# Side-chain swaps in an antibody Fv against transcription elongation factor 1 homolog

The target is eukaryotic transcription elongation factor 1 homolog: MGKRKSSRKPQGSKKREPLETQFTCLFCNHPKAVTCKIDTTARIGYLKCKVCGQEWSHDTDALSEPIDVYSLWIDACEEVNKEN

The starting Fv is: VH: DVQLQESGPSLVKPSQTLSLTCSVTGDSITDDNWSWIRKFPGNRLEYMGYVAAFDFTLYNPSLKSRISITRDTSKNQYYLDLNSVTTEDTATYYCANGTLDYWGQGTLVTVSA VL: DIVLTQSPATLSVTPGNSVSLSCRASQSVGSSLHWYQQKSHESPRLLIKAARVRESGIPSRFSGSGSGTDFTLSINSVETEDFGMYFCQQTSVPNRTFGGGTKLEIK

Computed backbone of the complex, before any changes:
């Protein structure tokens, strides 16, 4: 089949990389194993580790970015540890 | 279209090991979580655990060291072994993917002398 | 362990009326709360993921709400095919747990 070309960056411009959407997992410590995504219509952020299978979701707002979902997850894990 | 099918014995004697197979078609099992769930008489569901990529496993603490979930990516199958069963382990056993949007049909396993 | 308490245990309703099913978590689960339907002789079916996102193919009369510890599944104008068991499940922590279920039955 034909080759794919839809993701090519514009030539000659300084790149503006999207904010990071892959992160280190707190449970298995694999780098770039956790993907965070946002459903902007539902205002829900999603998180999943492709290695250890941890998944999580939380409410977001219009300004939320994937790294904010990761930060919420870090905070939630700290709260669970405190309560036990 | 992902499909899951449980297989194994329907009757197991106390103290033996319950062994089940989940055969998966329509997608590779390599990159997702693959779960076992059981439903007791009386309609109570229990999440038993999963196996994930790199053979990472997570088990329900109530099953302690009795449970083992393994996989064979070359056969696109994953397995449940539950050791030292008692009549309390009588249940319908389901396999399911990690997000639990694809489930097998379930298999009733009775533990009886 | 995060305990999910579903209430009521049984809910009797006349078709056409609306109902709300409750799920309360023993600690915050954010929006990592999911709703399943299980009819007699069937496997569980995912209805709502992430507290309020309806799964593909699920009728619009089903909706979910809540965050943190208090969650609700609402069914507007219950139809006869809606009778059965309803379970909530959390995935906020690795030890995933189900609620005890609510049986929706005809009044």
């Amino acid at each position: 089949m034909g080759k794919r070309k839809s993701s090519r960056k514009p030539q000659g411009s300084k790149k503006r990389e999207p904010l990071e959407t892959q992160f280190t997992c707190l449970f298995c410590n694999h780098p770039k194993a956790v993907t965070c995504k946002i459903d902007t219509t539902a205002r829900i952020g999603y998180l999943k580790c492709k290695v250890c299978g941890q998944e999580w979701s939380h409410d977001t707002d219009a300004l939320s970015e994937p790294i904010d979902v990761y930060s919420l997850w870090i905070d939630a894990c700290e709260e669970v540890n405190k309560e036990n | 279209d992902v499909q899951l099918q449980e297989s194994g014995p329907s009757l197991v004697k106390p103290s033996q090991t319950l062994s089940l197979t989940c055969s998966v078609t329509g997608d590779s099992i390599t990159d997702d979580n693959w779960s076992w769930i059981r439903k007791f008489p009386g309609n109570r569901l229990e999440y038993m655990g999963y196996v994930a990529a790199f053979d990472f496993t997570l088990y329900n603490p109530s099953l302690k060291s009795r449970i083992s979930i393994t996989r064979d990516t070359s056969k696109n199958q994953y397995y449940l072994d539950l050791n030292s069963v008692t009549t309390e382990d009588t249940a319908t056993y389901y396999c399911a993917n990690g997000t639990l949007d694809y489930w097998g049909q379930g298999t009733l396993v009775t533990v009886s002398a | 362990d995060i305990v999910l308490t579903q209430s009521p245990a049984t809910l009797s309703v006349t078709p056409g009326n609306s109902v709300s099913l409750s799920c309360r978590a023993s600690q915050s689960v954010g929006s990592s709360l999911h709703w399943y339907q299980q009819k007699s002789h069937e496997s569980p079916r995912l209805l709502i993921k992430a507290a309020r996102v309806r799964e593909s193919g699920i009728p619009s009369r089903f909706s979910g709400s809540g965050s943190g510890t208090d969650f609700t599944l609402s069914i507007n104008s219950v139809e006869t095919e809606d009778f059965g068991m309803y379970f909530c499940q959390q995935t906020s922590v690795p030890n995933r747990t189900f609620g005890g279920g609510t049986k929706l039955e005809i009044k």

HC and LC mark the binder's heavy and light chains, each numbered sequentially; residues without a prefix are the target's. All structures and outcomes here are model predictions, not experimental results.

The site centres on target residues 42–59. The heavy chain covers the V51–G53 turn, while the light chain lies along the following strand, around S57. The starting design is our first lead.

## Trial 1: HC N33→A and LC S32→I

HC N33 hydrogen-bonds to the G53 backbone, and LC S32 to S57. With these swaps, predicted affinity falls. The Fv docks differently, with alanine against N29 and isoleucine against C52. Neither side chain can hydrogen-bond, which may explain the shift.

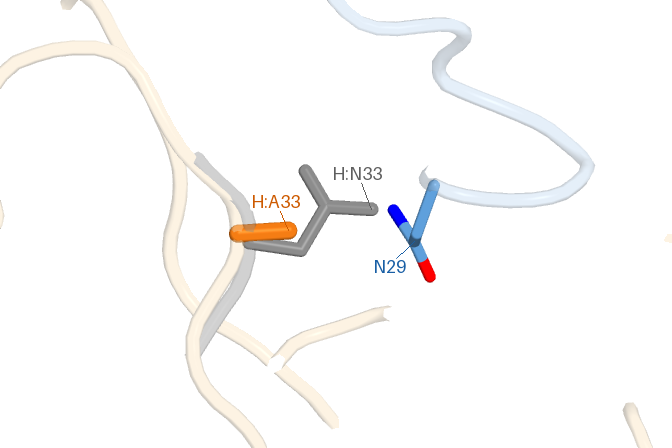
HC N33→A near N29, with the old binder overlaid on the new pose (old side chain gray, new orange, target blue). Only one of the repeated predictions is pictured each time, with dashes for its possible hydrogen bonds; only those that persist from model to model count as bonds in the text.

## Trial 2: LC S31→D and LC T91→V

LC S31 hydrogen-bonds to S57 and D59 and rests on H58; LC T91 grazes Q54–W56. The predicted interface is far worse, and no reliable pose emerges. Aspartate beside D59 could be repelled, though the valine may contribute.

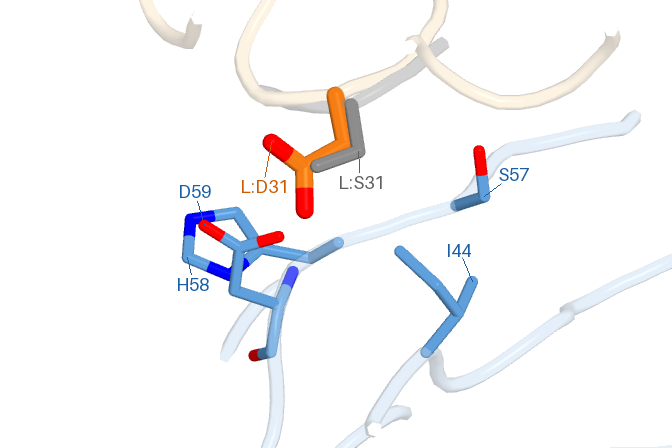
LC S31→D overlaid on the earlier pose, with I44, S57, H58 and D59.

## Trial 3: HC G98→T and LC P94→I

HC G98 brushes E55, and LC P94 sits against F27. Predicted affinity stands far below the current lead's, with no dependable docking. Glycine and proline both shape loops, so either swap might distort its CDR3.

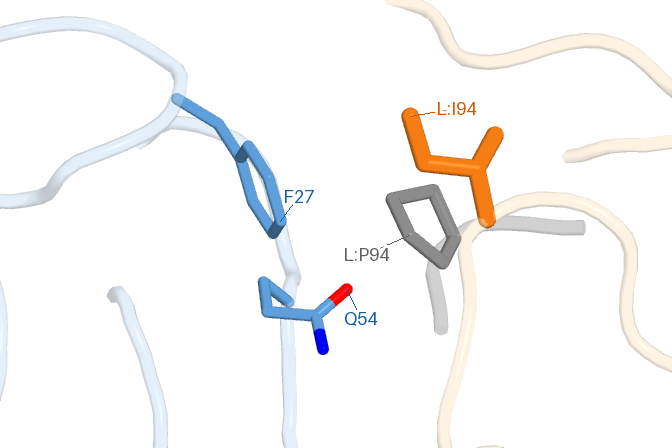
LC P94→I overlaid on the earlier pose, with F27 and Q54.

## Trial 4: LC S32→A and LC A50→R

LC S32 bonds to S57, while LC A50 nestles against I44 and Y46. This variant is predicted to bind far less avidly, and its placement is uncertain. Arginine may crowd that hydrophobic patch, but the serine hydroxyl is also gone.

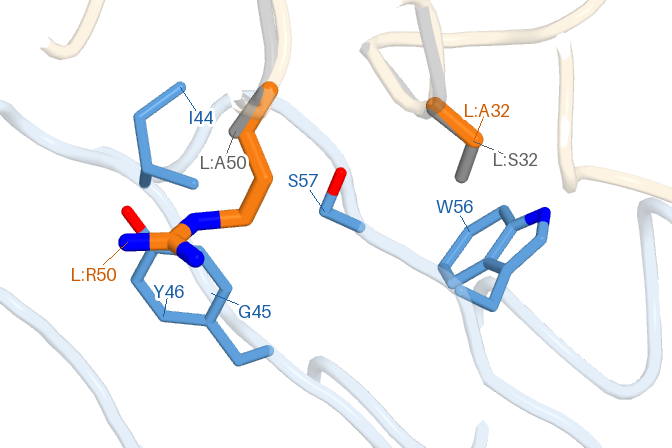
LC A50→R and LC S32→A overlaid on the earlier pose, with I44, Y46 and S57.

## Trial 5: LC S32→V

Here only LC S32, the partner of S57, changes. Once valine is in, expected affinity is much lower, and the model finds no convincing pose. In this background, the serine's hydrogen bonding seems to hold the loop against the strand.

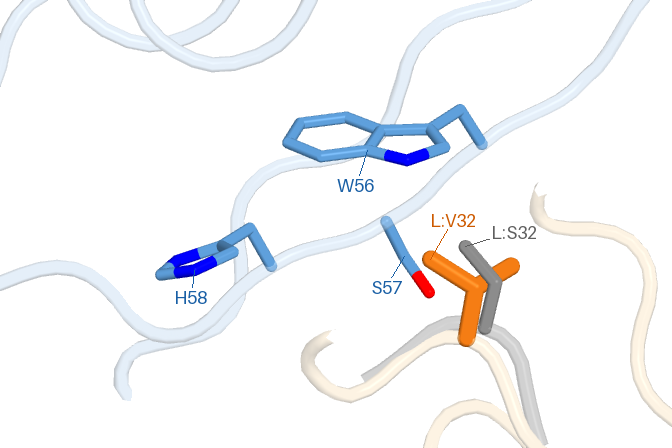
LC S32→V overlaid on the earlier pose, with W56, S57 and H58.

## Trial 6: LC S32→M

The same serine beside S57 becomes a long, flexible methionine. Predicted affinity drops sharply, again without a trustworthy pose. Extra reach apparently cannot replace the hydroxyl here.

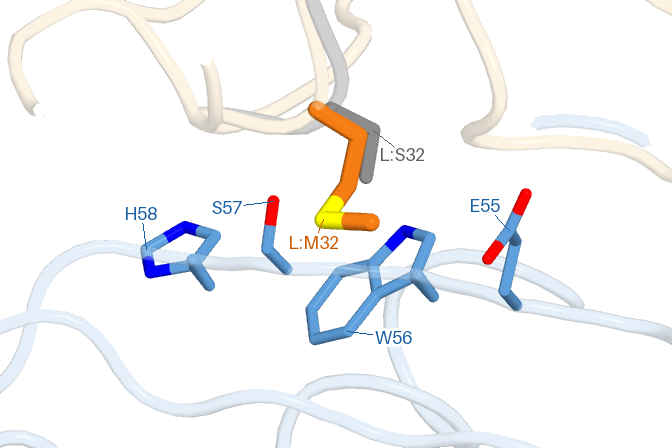
LC S32→M overlaid on the earlier pose, with E55 through H58.

## Trial 7: LC K49→R and LC S92→N

LC K49 has no consistent target contact, and LC S92 skims Q54 and W56. The modelled interface is about as good as the current lead's. Arginine reaches Y46 and asparagine hydrogen-bonds to W56, so new contacts need not bring a gain. Neither swap is kept.

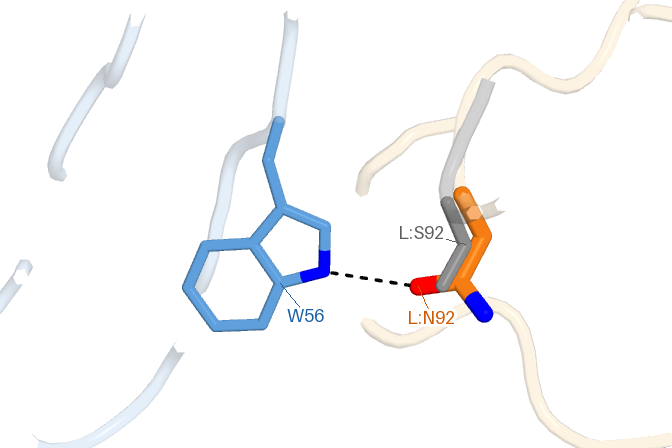
LC S92→N beside W56.

## Trial 8: LC G30→Y and LC S31→T

LC G30 only grazes S57 and H58; LC S31 engages S57, H58 and D59. Predicted affinity stands above the current lead's, and both swaps carry forward.

Tyrosine lies against W56, H58 and A76, plausibly covering surface that glycine leaves bare. Threonine keeps bonding to S57 and adds the H58 backbone, although D59 loses its hydrogen bonds from LC positions 31 and 67.

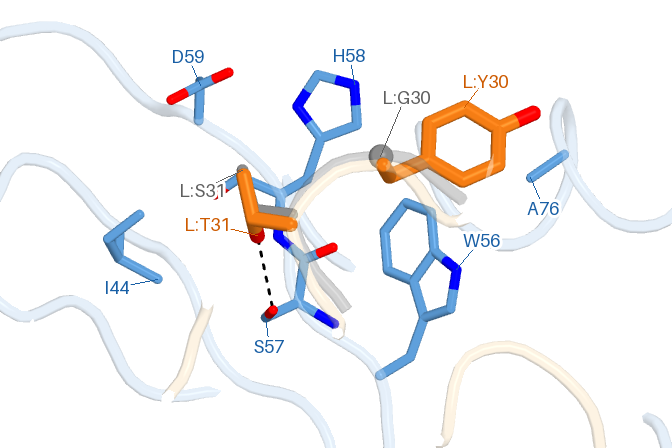
LC G30→Y and LC S31→T with W56, S57, H58, D59 and A76.

## Trial 9: HC T99→D and LC S32→V

HC T99 brushes E55, and LC S32 still hydrogen-bonds to S57. The variant is predicted to bind more avidly and becomes the current lead.

Aspartate forms a salt bridge with K48, despite sitting near the like-charged E55. Valine rests on W56 and S57, and LC H34 and LC T91 gain hydrogen bonds to E55. This same valine is very costly in trial 5. Perhaps the remodelled loop now holds without the serine, or the aspartate compensates.

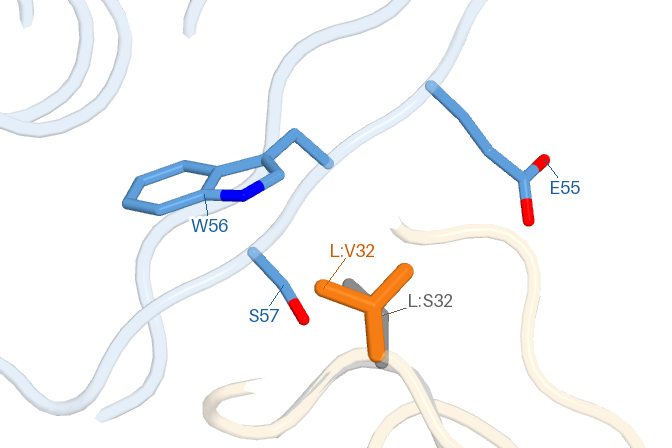
LC S32→V with E55, W56 and S57.

## Trial 10: LC V32→N

LC V32 meets W56 and S57 without hydrogen bonding. With asparagine in its place, predicted affinity is higher, and this design takes the lead.

The amide keeps that packing and bonds to both backbone and side chain of S57, which probably explains the gain. HC N33 regains its G53 bond, while the HC D99–K48 bridge, the LC H34–E55 bond and a backbone bond from LC T31 to S57 disappear.

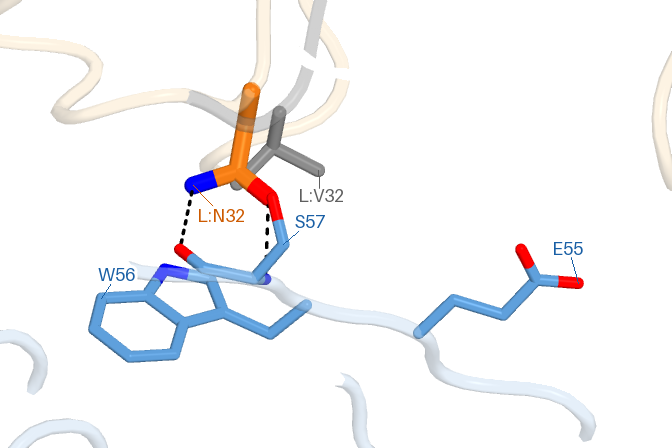
LC V32→N with E55, W56 and S57.

## Trial 11: HC Y50→R and LC R52→L

HC Y50 covers C52 and G53, hydrogen-bonding to their backbones and to Q54. LC R52 bonds to the A42 and R43 backbones, touches I44 and pairs with D59. These swaps lower predicted affinity. The new arginine keeps only the C52 bond, and leucine only the I44 contact. Either loss could be responsible.

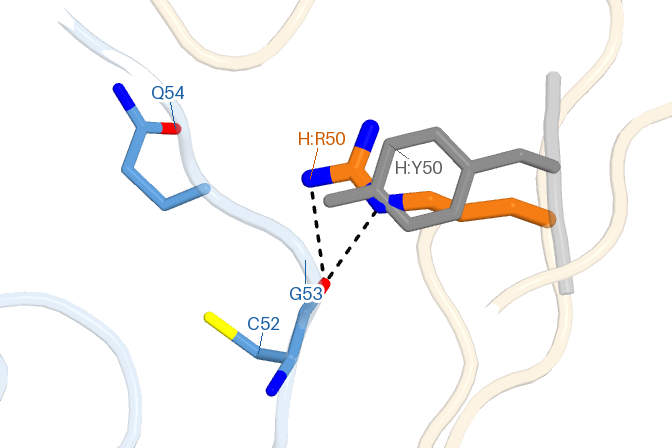
HC Y50→R with C52, G53 and Q54.

## Trial 12: HC Y50→F

This swap removes just the hydroxyl from the tyrosine that grips C52–Q54. The predicted interface is worse than the current lead's. Phenylalanine scarcely reaches C52, suggesting that hydrogen bonding seats the ring on the turn. The HC D99–K48 bridge returns without making up the loss.

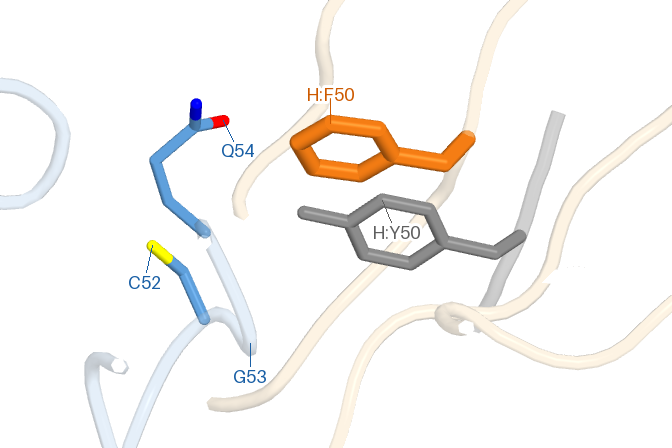
HC Y50→F with C52, G53 and Q54.

## Trial 13: LC Y30→L

LC Y30 spans W56, H58 and A76. With leucine, predicted affinity stands far below the current lead's. Only the H58 contact survives, and LC T31 no longer rests on that histidine. The broad ring appears necessary to reach from strand to helix.

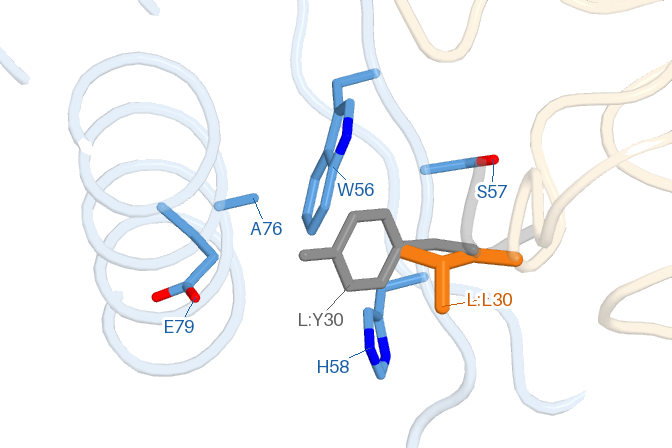
LC Y30→L with W56, H58, A76 and E79.

## Trial 14: HC D99→E

HC D99 lies close to E55. The glutamate variant is predicted to bind about as well as the current lead and is not kept. The like charges remain neighbours, so the extra methylene seems to change little.

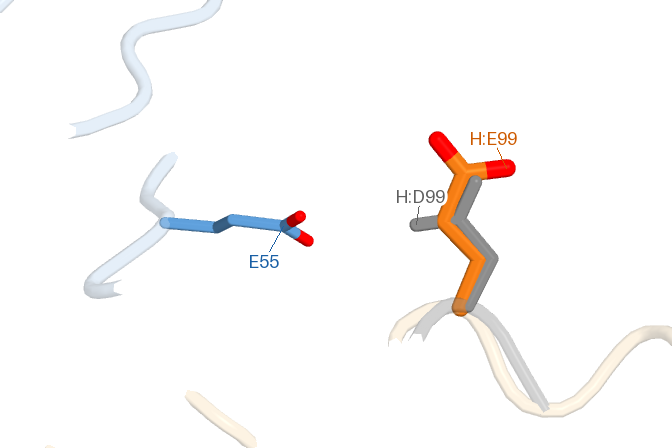
HC D99→E near E55, with the old binder overlaid on the new pose.

## Trial 15: HC Y50→W

The tyrosine bonded to C52, G53 and Q54 becomes tryptophan. Expected affinity is essentially unchanged, and tyrosine stays. Tryptophan hydrogen-bonds to the C52 backbone and covers G53 and Q54. Like tyrosine, it combines a ring with a donor; phenylalanine and arginine each offer only one.

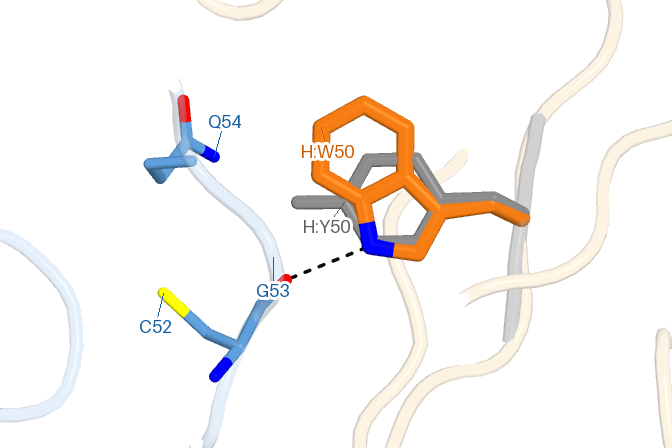
HC Y50→W near C52, G53 and Q54, with the old binder overlaid on the new pose.

## Trial 16: LC N32→Q and LC P94→T

LC N32 engages W56 and S57, and LC P94 lies against F27 and Q54. Together the swaps cut predicted affinity steeply. Glutamine keeps the old contacts and adds the E55 backbone, whereas threonine has no consistent partner. Suspicion falls on losing the proline, as in trial 3, though neither trial isolates it.

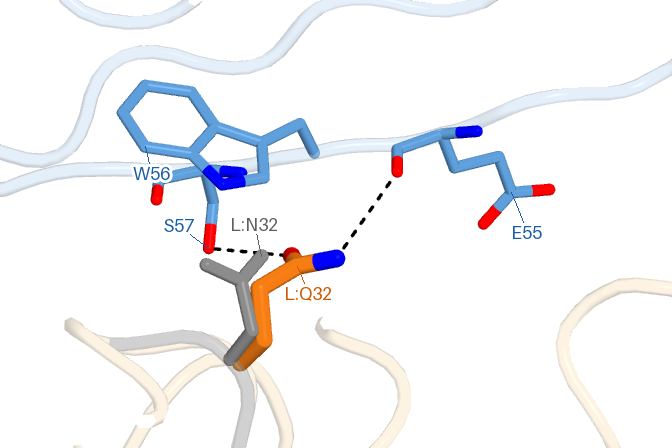
LC N32→Q with E55, W56 and S57.

## Trial 17: HC F54→Y and HC F56→A

HC F54 touches V51, and HC F56 covers C28, V51 and C52. The modelled interface is about equal to the current lead's, which stays. Tyrosine keeps V51, while alanine retains only C52. The second ring may be dispensable, unless the two swaps offset each other.

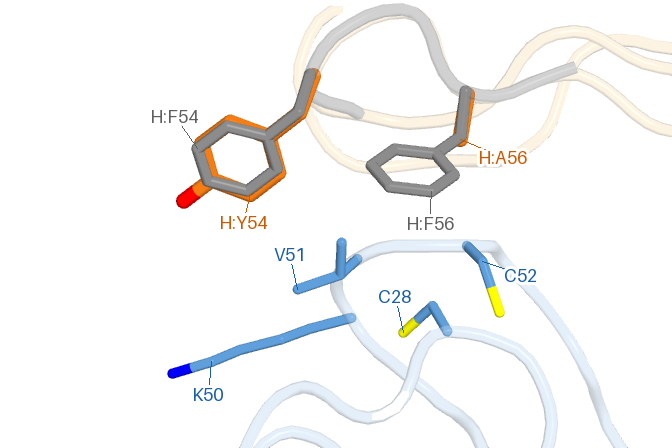
HC F54→Y and HC F56→A with C28, K50, V51 and C52.

## The best design

The best design is that of trial 10, carrying HC T99→D, LC G30→Y, LC S31→T and LC S32→N: VH: DVQLQESGPSLVKPSQTLSLTCSVTGDSITDDNWSWIRKFPGNRLEYMGYVAAFDFTLYNPSLKSRISITRDTSKNQYYLDLNSVTTEDTATYYCANGDLDYWGQGTLVTVSA VL: DIVLTQSPATLSVTPGNSVSLSCRASQSVYTNLHWYQQKSHESPRLLIKAARVRESGIPSRFSGSGSGTDFTLSINSVETEDFGMYFCQQTSVPNRTFGGGTKLEIK

Its interface is confidently modelled, and it is predicted to bind far better than the start.

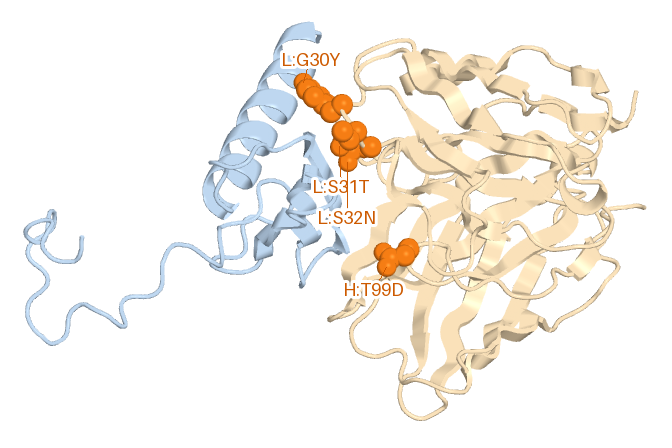
The final complex, with the target pale blue, the binder pale orange and side chains that differ from the start as orange spheres.

## What this target wants

The predictions favor two anchors. On the W56–H58 strand, they favor tyrosine at LC 30 reaching to A76, a small hydroxyl side chain at LC 31, and asparagine at LC 32 to both pack and hydrogen-bond. On the C52–Q54 turn, they favor an aromatic donor at HC 50, either tyrosine or tryptophan. Either acid serves at HC 99.

The best design also keeps HC D32 paired with K48, HC N33 on G53, LC A50 on I44 and Y46, LC R52 paired with D59, and LC P94 on F27, though none is tested alone.

The predictions argue against leucine at LC 30, phenylalanine at HC 50 and, in the starting background, nonpolar side chains at LC 32. Paired swaps also cast doubt on an acid at LC 31, arginine at LC 50 and replacing LC P94.